User: The target is a YtkA-like domain-containing protein from Bacillaceae.

Target sequence: MEVISTNTKSKDQDISMTLHHSVKNQDIYVECIVTPNFKFKENSKAKKEGEGQVIVYVDNKKWGSFAKGAFILKGVPKGEHILTVKLLHNDETEYGVEQTIQVEI

Starting antibody Fv: VH: EVQLVESGGGLVQPGGSLRLSCAASGFTISDDIIHWVRQAPGKGLEWVASIDLVLGSISYADSVKGRFTISADTSKNTAYLQMNSLRAEDTAVYYCARSGNTPGSYAAGYWGQGTLVTVSS VL: DIQMTQSPSSLSASVGDRVTITCRASQSIRTTLAWYQQKPGKAPKLLIYSARKLASGVPSRFSGSRSGTDFTLTISSLQPEDFATYYCQQVGLGSNQTSTFGQGTKVEIK

This is the structural model for those sequences.
């Protein structure tokens, strides 16, 4: 299974994100590895460097947000799709770090 | 019915500026990706710029970076291409286009009629 | 930067012929390739997206295929309305939507 992705860095911390994924039936299992020293935080609305969440788009439509480094996109229609994952601060401002991959279901 | 109508083309001297408009109807540009593609007389297609109003991102071809600016006014459902420091090689028909209804691809399924820009002394 | 090399630059064919047009990417683009038809004085029309998928309203005589970085547009039985110029395009993904067209192939009546 091939992943086409781009790594982008935050100017503040050289933060980078790597995506891994696998497909089982119509579900995409996604792992976001964010370095260095990043914490996924669900219950904070304050902007704090090194903390945050991800927002996920499928075919340019918002799928959901996740405050964890591993998650499942359930019930993705069969066919080819474009998955974009962006790294956000907890106030939803962008780190400027994202990954885009093409997946087949 | 999806429609895209370009306007603002014309004759301009080298070093001059023009602003092209792409008026959209039948869809809301804030839900979509708008592209500018140009074609020099007798030549092939060249992608120029794109704006993704969902992701909030903008991309430019290297040939126009720093000179052209793509933008949108969602209240007018219109995209723009501001072209500065124009050169003779910018002479082309400029098309605006929208990504098609094509899952897994941002290929352009809807196109306007084009507007001619001529850069000449 | 990805370059798309399209061949031939032109060809002559008769109604009923099988026509193939090839596009080669300078590096792997997986299936992020589209094909367009353009007639003189008109905007391009999308034919194929994702290398093989037919766009809405496009006749089934058009098909696309991929072998590695080589992509082919095939017209199984050329019709009078198919005389046009054809372009491949590497289609961008994500926030960096850079894109490249091939040089075009003019299909002319023999």
């Amino acid at each position: 299974m091939e992943v086409i992705s781009t790594n982008t860095k935050s100017k503040d911390q050289d933060i980078s994100m790597t995506l891994h994924h696998s497909v089982k039936n119509q579900d995409i299992y996604v792992e976001c590895i964010v370095t260095p020293n990043f914490k996924f935080k669900e219950n904070s609305k304050a902007k704090k460097e090194g903390e945050g969440q991800v927002i996920v788009y499928v075919d340019n439509k918002k799928w959901g947000s996740f405050a964890k480094g591993a998650f499942i996109l359930k019930g993705v229609p069969k066919g080819e799709h474009i998955l974009t994952v962006k790294l956000l601060h907890n106030d939803e401002t962008e780190y400027g770090v994202e990954q885009t991959i093409q997946v087949e279901i | 019915e999806v429609q895209l109508v370009e306007s603002g083309g014309g004759l301009v001297q080298p070093g001059g500026s023009l602003r092209l408009s792409c008026a959209a109807s039948g869809f809301t540009i804030s839900d979509d990706i708008i592209h500018w593609v140009r074609q020099a007389p007798g030549k092939g297609l060249e992608w120029v710029a794109s704006i993704d109003l969902v992701l909030g991102s903008i991309s430019y071809a290297d040939s126009v970076k720093g000179r052209f600016t793509i933008s949108a006014d969602t209240s007018k459902n219109t995209a723009y291409l501001q072209m500065n420091s124009l050169r003779a090689e910018d002479t082309a028909v400029y098309y605006c286009a929208r990504s098609g209804n094509t899952p897994g691809s941002y290929a352009a399924g809807y196109w306007g009629q084009g507007t001619l820009v001529t850069v000449s002394s | 930067d990805i370059q798309m090399t399209q061949s031939p630059s032109s060809l002559s064919a008769s109604v009923g012929d099988r026509v193939t047009i090839t596009c080669r990417a300078s590096q792997s683009i997986r299936t992020t390739l589209a094909w367009y038809q353009q007639k003189p004085g008109k905007a391009p029309k999308l034919l194929i997206y994702s290398a093989r998928k037919l766009a809405s309203g496009v006749p089934s005589r058009f098909s696309g295929s991929r072998s590695g970085t080589d992509f082919t547009l095939t017209i199984s039985s050329l019709q009078p309305e198919d005389f046009a110029t054809y372009y491949c395009q590497q289609v961008g993904l994500g926030s960096n939507q850079t894109s490249t067209f091939g040089q075009g192939t003019k299909v002319e009546i023999k």

Advisor: Every structure and binding outcome discussed here is inferred by computation, not observed in an experiment.

User: With the antibody's heavy chain (HC), light chain (LC) and the target each numbered sequentially, what does HC Y106→I do?

Advisor: HC Y106, in CDR-H3, lies against target N60 and I82. The design ranks far worse, so the starting sequence remains the working design. No reliable binding pose emerges; isoleucine probably lacks the reach to cover that surface.

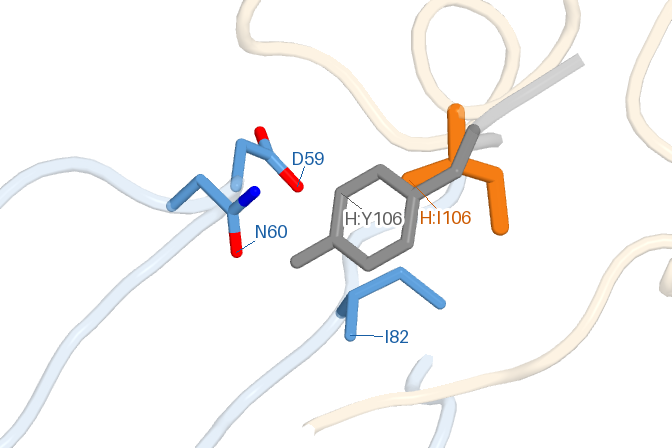
HC Y106→I beside target D59, N60 and I82, with the old side chain gray, the new one orange and target residues blue. Each close-up shows one of several predicted models, with close polar atoms joined by dashes; the description keeps to bonds found in a majority of the models.

User: What about HC G56→S?

Advisor: This CDR-H2 glycine has no consistent target contact. Serine ranks better and enters the working design. It makes no consistent contact either, but HC Y106 gains a hydrogen bond to the target N60 backbone, and LC L93 meets target T100. Serine may help indirectly by making the loop less flexible.

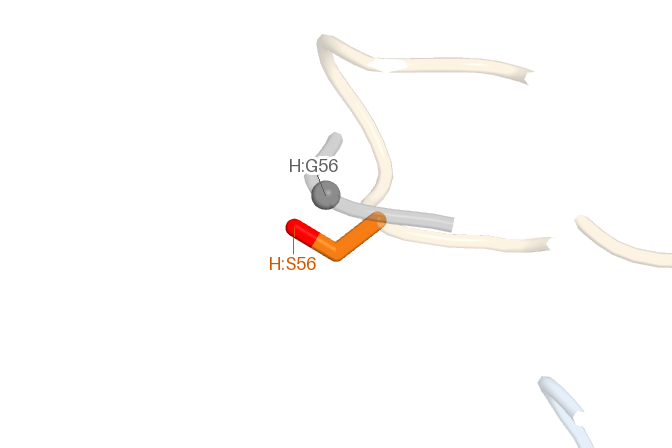
HC G56→S, with no target residue near enough to show.

User: And HC Y106→F + LC T31→D?

Advisor: HC Y106 has its packing and that new bond, while LC T31, in CDR-L1, hydrogen-bonds to target E80 and Q102. The pair ranks far worse and is dropped, with no dependable pose. Phenylalanine lacks tyrosine's hydroxyl, and aspartate could repel target E80; either might be responsible.

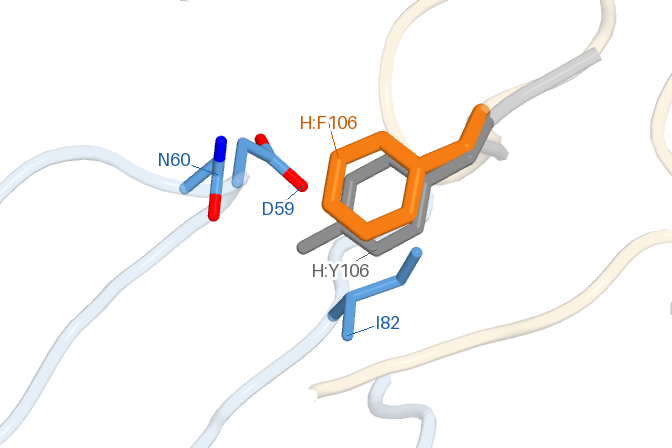
HC Y106→F, overlaid on the earlier pose, near target D59, N60 and I82.

User: How does HC L55→T fare?

Advisor: HC L55, in CDR-H2, rests on target Y57, T84 and K86, and its backbone hydrogen-bonds to that lysine. This design ranks far worse and is set aside. Its placement is uncertain, but the current pose plausibly depends on packing that the smaller, more polar threonine cannot supply.

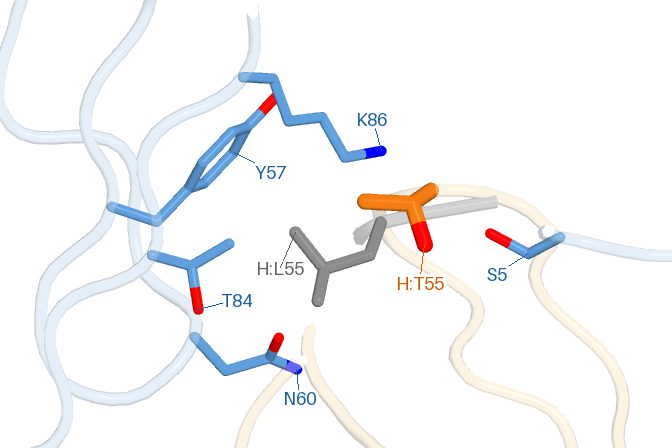
HC L55→T, overlaid on the earlier pose, near target Y57, T84 and K86.

User: What happens with LC T32→I?

Advisor: This CDR-L1 threonine only grazes target Q102. Isoleucine ranks far worse, so threonine stays. There is no trustworthy pose to interpret, though the site may not accommodate extra bulk or the loss of the hydroxyl.

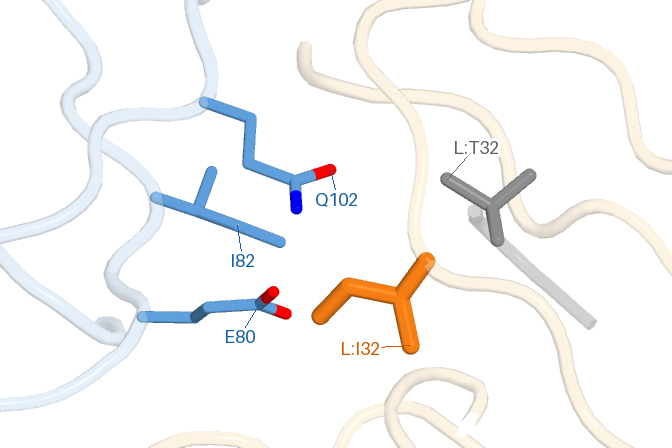
LC T32→I near target E80, I82 and Q102.

User: What about HC G104→R + LC S95→A?

Advisor: In CDR-H3, the HC G104 backbone hydrogen-bonds to target D59 and the target E80 backbone. In CDR-L3, LC S95 bonds to target E98 through both backbone and side chain. Together the substitutions rank far worse and are discarded. No clear pose results. Arginine may distort a close backbone approach, and alanine removes a bonding hydroxyl, but their effects cannot be separated.

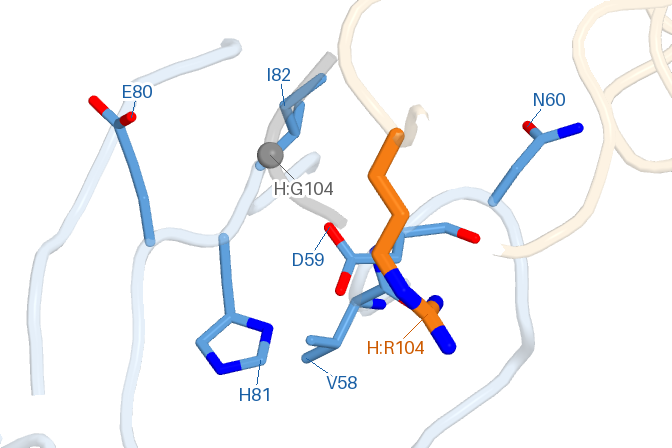
HC G104→R, overlaid on the earlier pose, near target D59, E80 and H81.

User: And HC S57→T?

Advisor: HC S57, in CDR-H2, makes no lasting target contact. The substitution ranks worse and is not kept. Threonine brushes target K86, while LC R30 gains a hydrogen bond to the target V3 backbone and packing against target I4. These added contacts do not explain the decline.

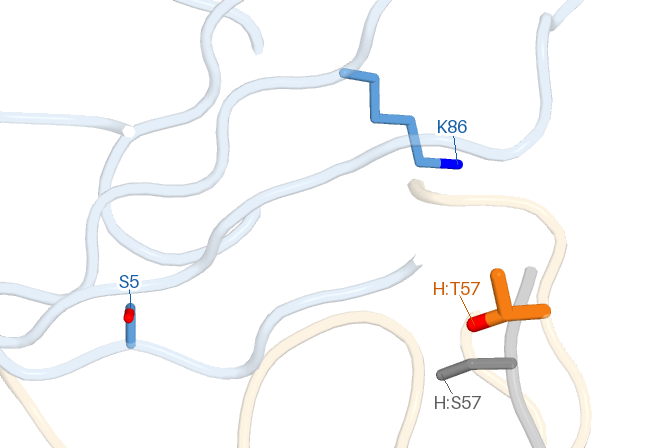
HC S57→T near target S5 and K86.

User: What comes of HC D52→N + LC R30→K?

Advisor: HC D52, in CDR-H2, hydrogen-bonds to target N60, and LC R30, in CDR-L1, skims target Q102. This pair ranks better and both join the working design. The new residues make the same contacts as the old. Removing a negative charge near an acidic part of the target might help, but neither substitution is assessed alone.

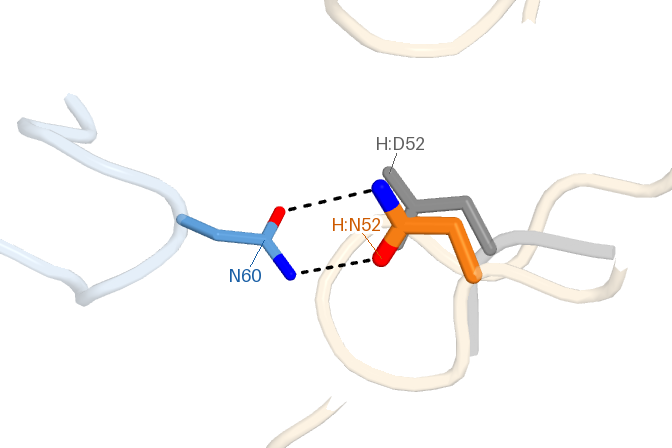
HC D52→N beside target N60.

User: How about HC S105→Y?

Advisor: This CDR-H3 serine lightly contacts target I82. With tyrosine the design ranks worse, so serine remains. The ring packs against target D59, N60 and I82, but HC G104 loses its backbone bonds to target D59 and E80. The added bulk seems to displace the neighboring backbone, costing more than the packing returns.

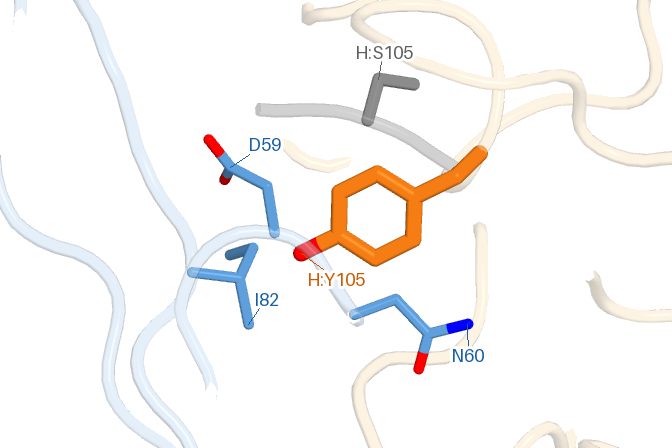
HC S105→Y near target D59, N60 and I82, with the old binder overlaid on the new pose.

User: What does LC S95→R do?

Advisor: LC S95 holds target E98 through its backbone and hydroxyl. Arginine ranks far worse and is rejected, yielding no convincing pose. Although its charge complements glutamate, it is probably too long to reproduce serine's close-range bonding.

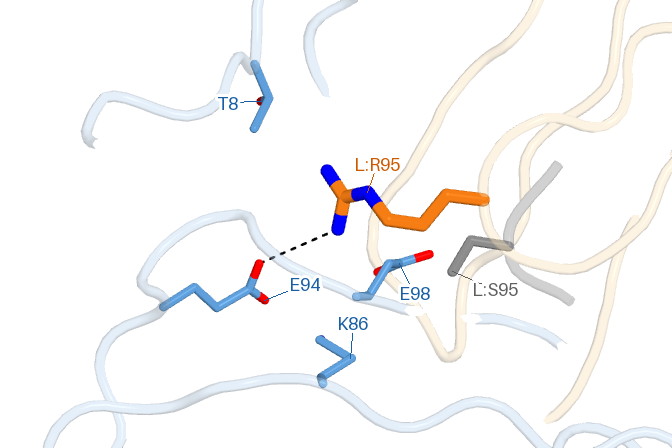
LC S95→R near target K86, E94 and E98.

User: And HC G104→V + LC T31→K?

Advisor: HC G104 makes backbone bonds to target D59 and E80, and LC T31 bonds to target E80 and Q102. The result ranks worse, and neither is retained. Valine now leans on target E80 and lysine forms a salt bridge with it. These contacts apparently do not make up for the original hydrogen bonds, though either substitution could carry the cost.

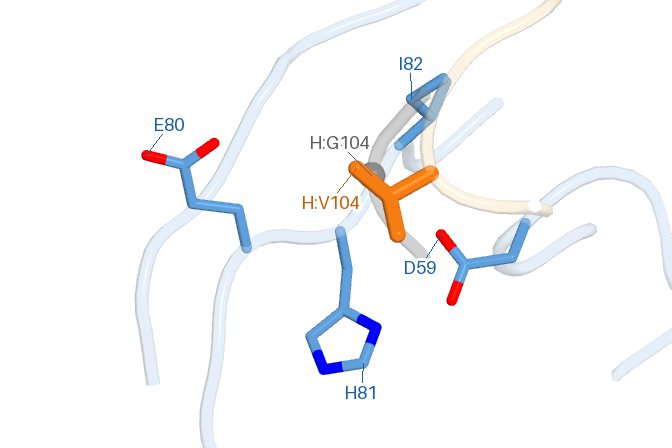
HC G104→V near target D59, E80, H81 and I82.

User: What about HC I33→V?

Advisor: HC I33, in CDR-H1, sits against target N60. Shortening it ranks worse, so isoleucine stays. Valine hardly reaches that asparagine, and the reduced packing likely outweighs a hydrogen bond that HC Y106 gains to the same residue.

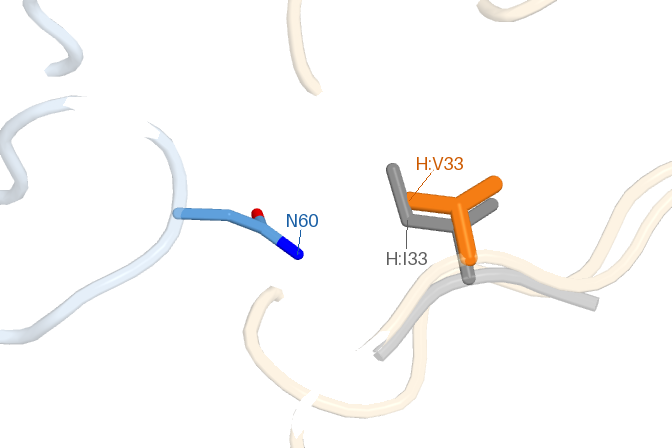
HC I33→V beside target N60.

User: How does HC Y106→W + LC S95→A compare?

Advisor: HC Y106 covers target N60 and I82 and bonds to the former's backbone; LC S95 bonds to target E98. This design ranks far worse and is dropped. Both replacements touch the same partners without those hydrogen bonds, and the pose moves. HC G104 bonds to target Q102 and LC S50 to target E80, but HC G104 loses target D59 and HC L55 stops packing against target K86. The lost bonds or the larger ring could be to blame.

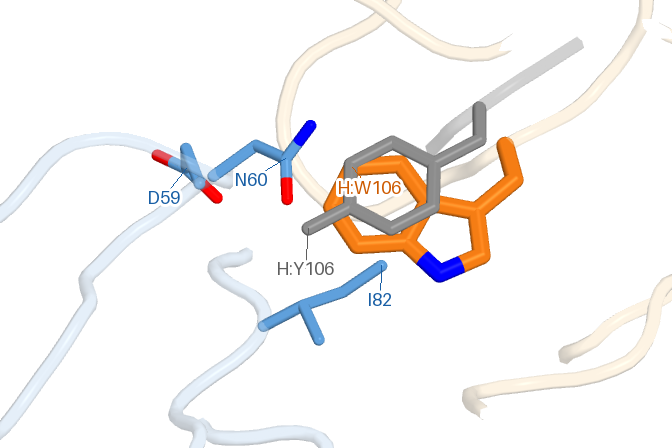
HC Y106→W near target D59, N60 and I82.

User: What about HC L55→T + LC G92→L?

Advisor: HC L55 still contacts target Y57, T84 and K86, while LC G92, in CDR-L3, has no regular partner. The combination ranks better and becomes the working design. Threonine keeps the packing on target Y57 and the backbone bond to target K86, and leucine just reaches target T100.

The pose shifts, adding hydrogen bonds from HC S57 to target E98 and from LC K30 and the LC T31 backbone to target Q102. HC I33 leaves target N60, and HC G104 loses both backbone bonds. Since HC L55→T alone ranks far worse in an earlier background, LC L92 may favor a pose that suits threonine, though the intervening HC D52→N + LC R30→K could also matter.

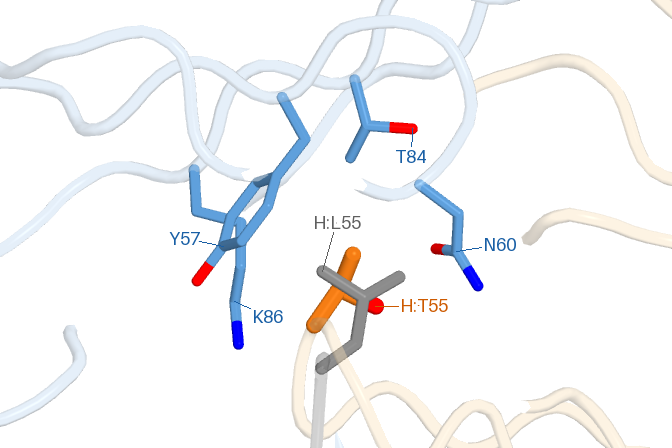
HC L55→T near target Y57, N60, T84 and K86.

User: And HC D32→S?

Advisor: This CDR-H1 aspartate has only glancing contact with target N60. Serine ranks better and is carried forward. Its own contact is equally faint, but HC G104 regains its backbone bonds to target D59 and E80. Less negative charge near these acidic residues may let CDR-H3 settle closer.

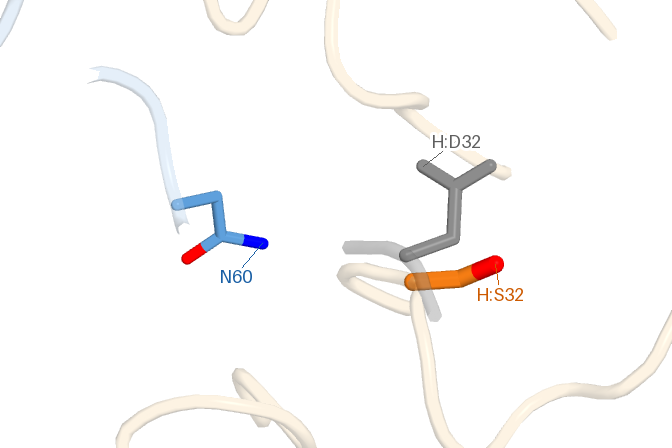
HC D32→S beside target N60.

User: What happens with HC Y106→R + LC L93→T?

Advisor: HC Y106 lies on target N60 and I82, and LC L93, in CDR-L3, on target T100 and I101. The ranking is about level, leaving the working design unchanged. Arginine packs against target I82 and hydrogen-bonds to target T84, while HC N101 gains a bond to target N60. Threonine merely grazes target T100. New polar contacts may offset lost packing, with arginine's long side chain partly standing in for tyrosine.

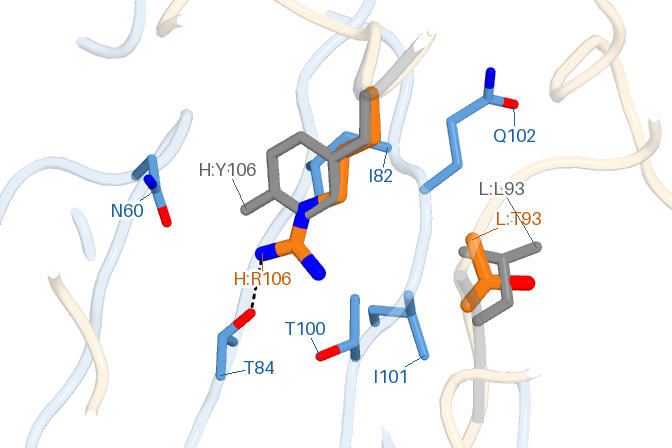
HC Y106→R + LC L93→T near target N60, I82, T84, T100 and I101.

User: How about LC T32→K?

Advisor: LC T32 now packs against target Q102. Lysine ranks far worse and is not adopted. It keeps that contact, but LC L93 loses its packing on target I101, as does LC Q97 on target T100. Together with the isoleucine result, this suggests a tight site where larger residues disturb nearby CDR-L3.

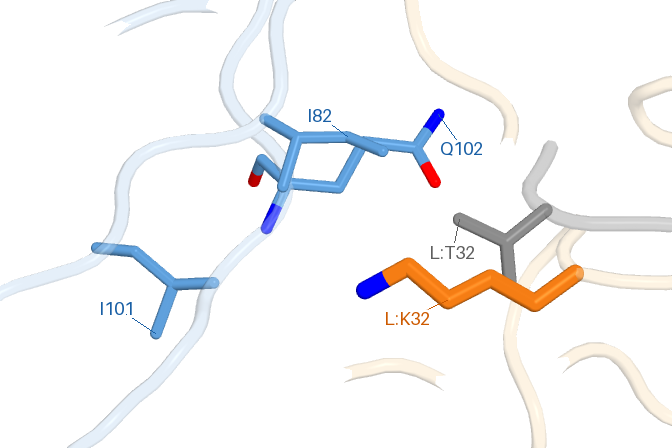
LC T32→K near target I82, I101 and Q102.

User: And LC L92→I?

Advisor: LC L92 makes only marginal contact with target T100. The two designs rank about the same, so leucine stays. Isoleucine packs against target I82, T100, I101 and Q102, and the contacts do not explain why this wider coverage brings no gain.

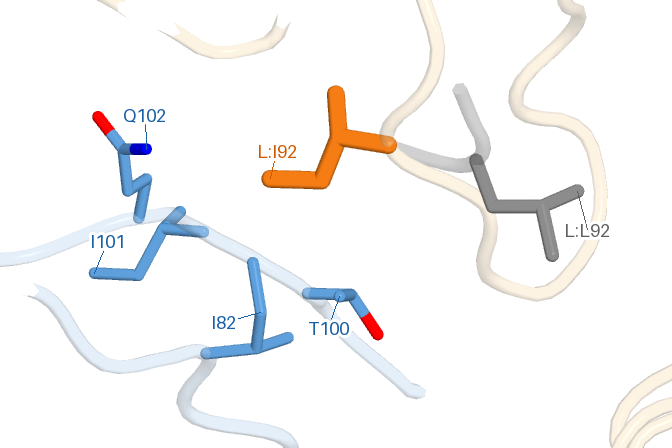
LC L92→I near target I82, T100, I101 and Q102.

User: Which design ranks best overall?

Advisor: The one carrying HC D32→S + HC D52→N + HC L55→T + HC G56→S + LC R30→K + LC G92→L. It ranks far better than the start, and its interface is predicted with confidence.

Final Fv: VH: EVQLVESGGGLVQPGGSLRLSCAASGFTISDSIIHWVRQAPGKGLEWVASINLVTSSISYADSVKGRFTISADTSKNTAYLQMNSLRAEDTAVYYCARSGNTPGSYAAGYWGQGTLVTVSS VL: DIQMTQSPSSLSASVGDRVTITCRASQSIKTTLAWYQQKPGKAPKLLIYSARKLASGVPSRFSGSRSGTDFTLTISSLQPEDFATYYCQQVLLGSNQTSTFGQGTKVEIK

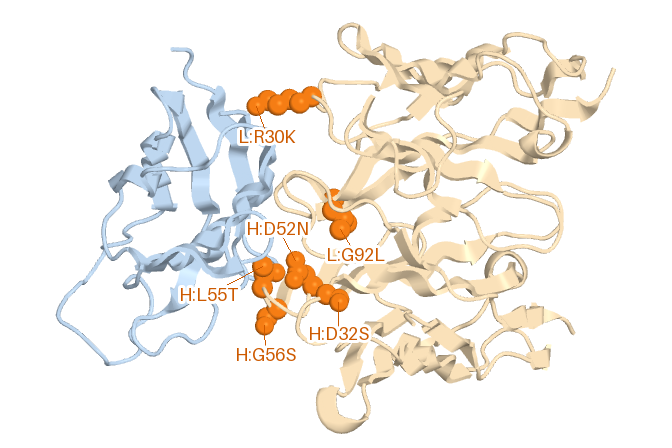
The whole final complex, with the target pale blue, the binder pale orange and side chains that differ from the start as orange spheres.

User: What does this target want from a binder?

Advisor: The predictions favor compact, hydrogen-bonding residues around a few packing contacts. On the heavy chain, that means glycine at HC 104 for backbone bonds to target D59 and E80, and a long side chain with a polar tip at HC 106 over target I82: tyrosine, or possibly arginine. HC N52 bonds to target N60, HC V54 and T55 cover target Y57, the HC T55 and S56 backbones engage target K86, and HC S57 bonds to target E98. Neutral polar residues are favored over aspartate at HC 32 and perhaps HC 52.

On the light chain, the predictions favor LC K30, T31 and a small T32 around target Q102, with LC T31 and the positive LC K53 engaging target E80. CDR-L3 follows target E98 to I101, using the nonpolar LC L93 for packing and LC G94, S95 and Q97 for hydrogen bonds. Leucine or isoleucine suits LC 92, and HC T55 is favored only in designs that have one of them.

The predictions argue against extra bulk at LC 32, LC 95, HC 57, HC 105 and probably HC 104, and against shortening HC I33 or HC Y106. New packing or a salt bridge is not expected to improve binding reliably when it displaces existing hydrogen bonds.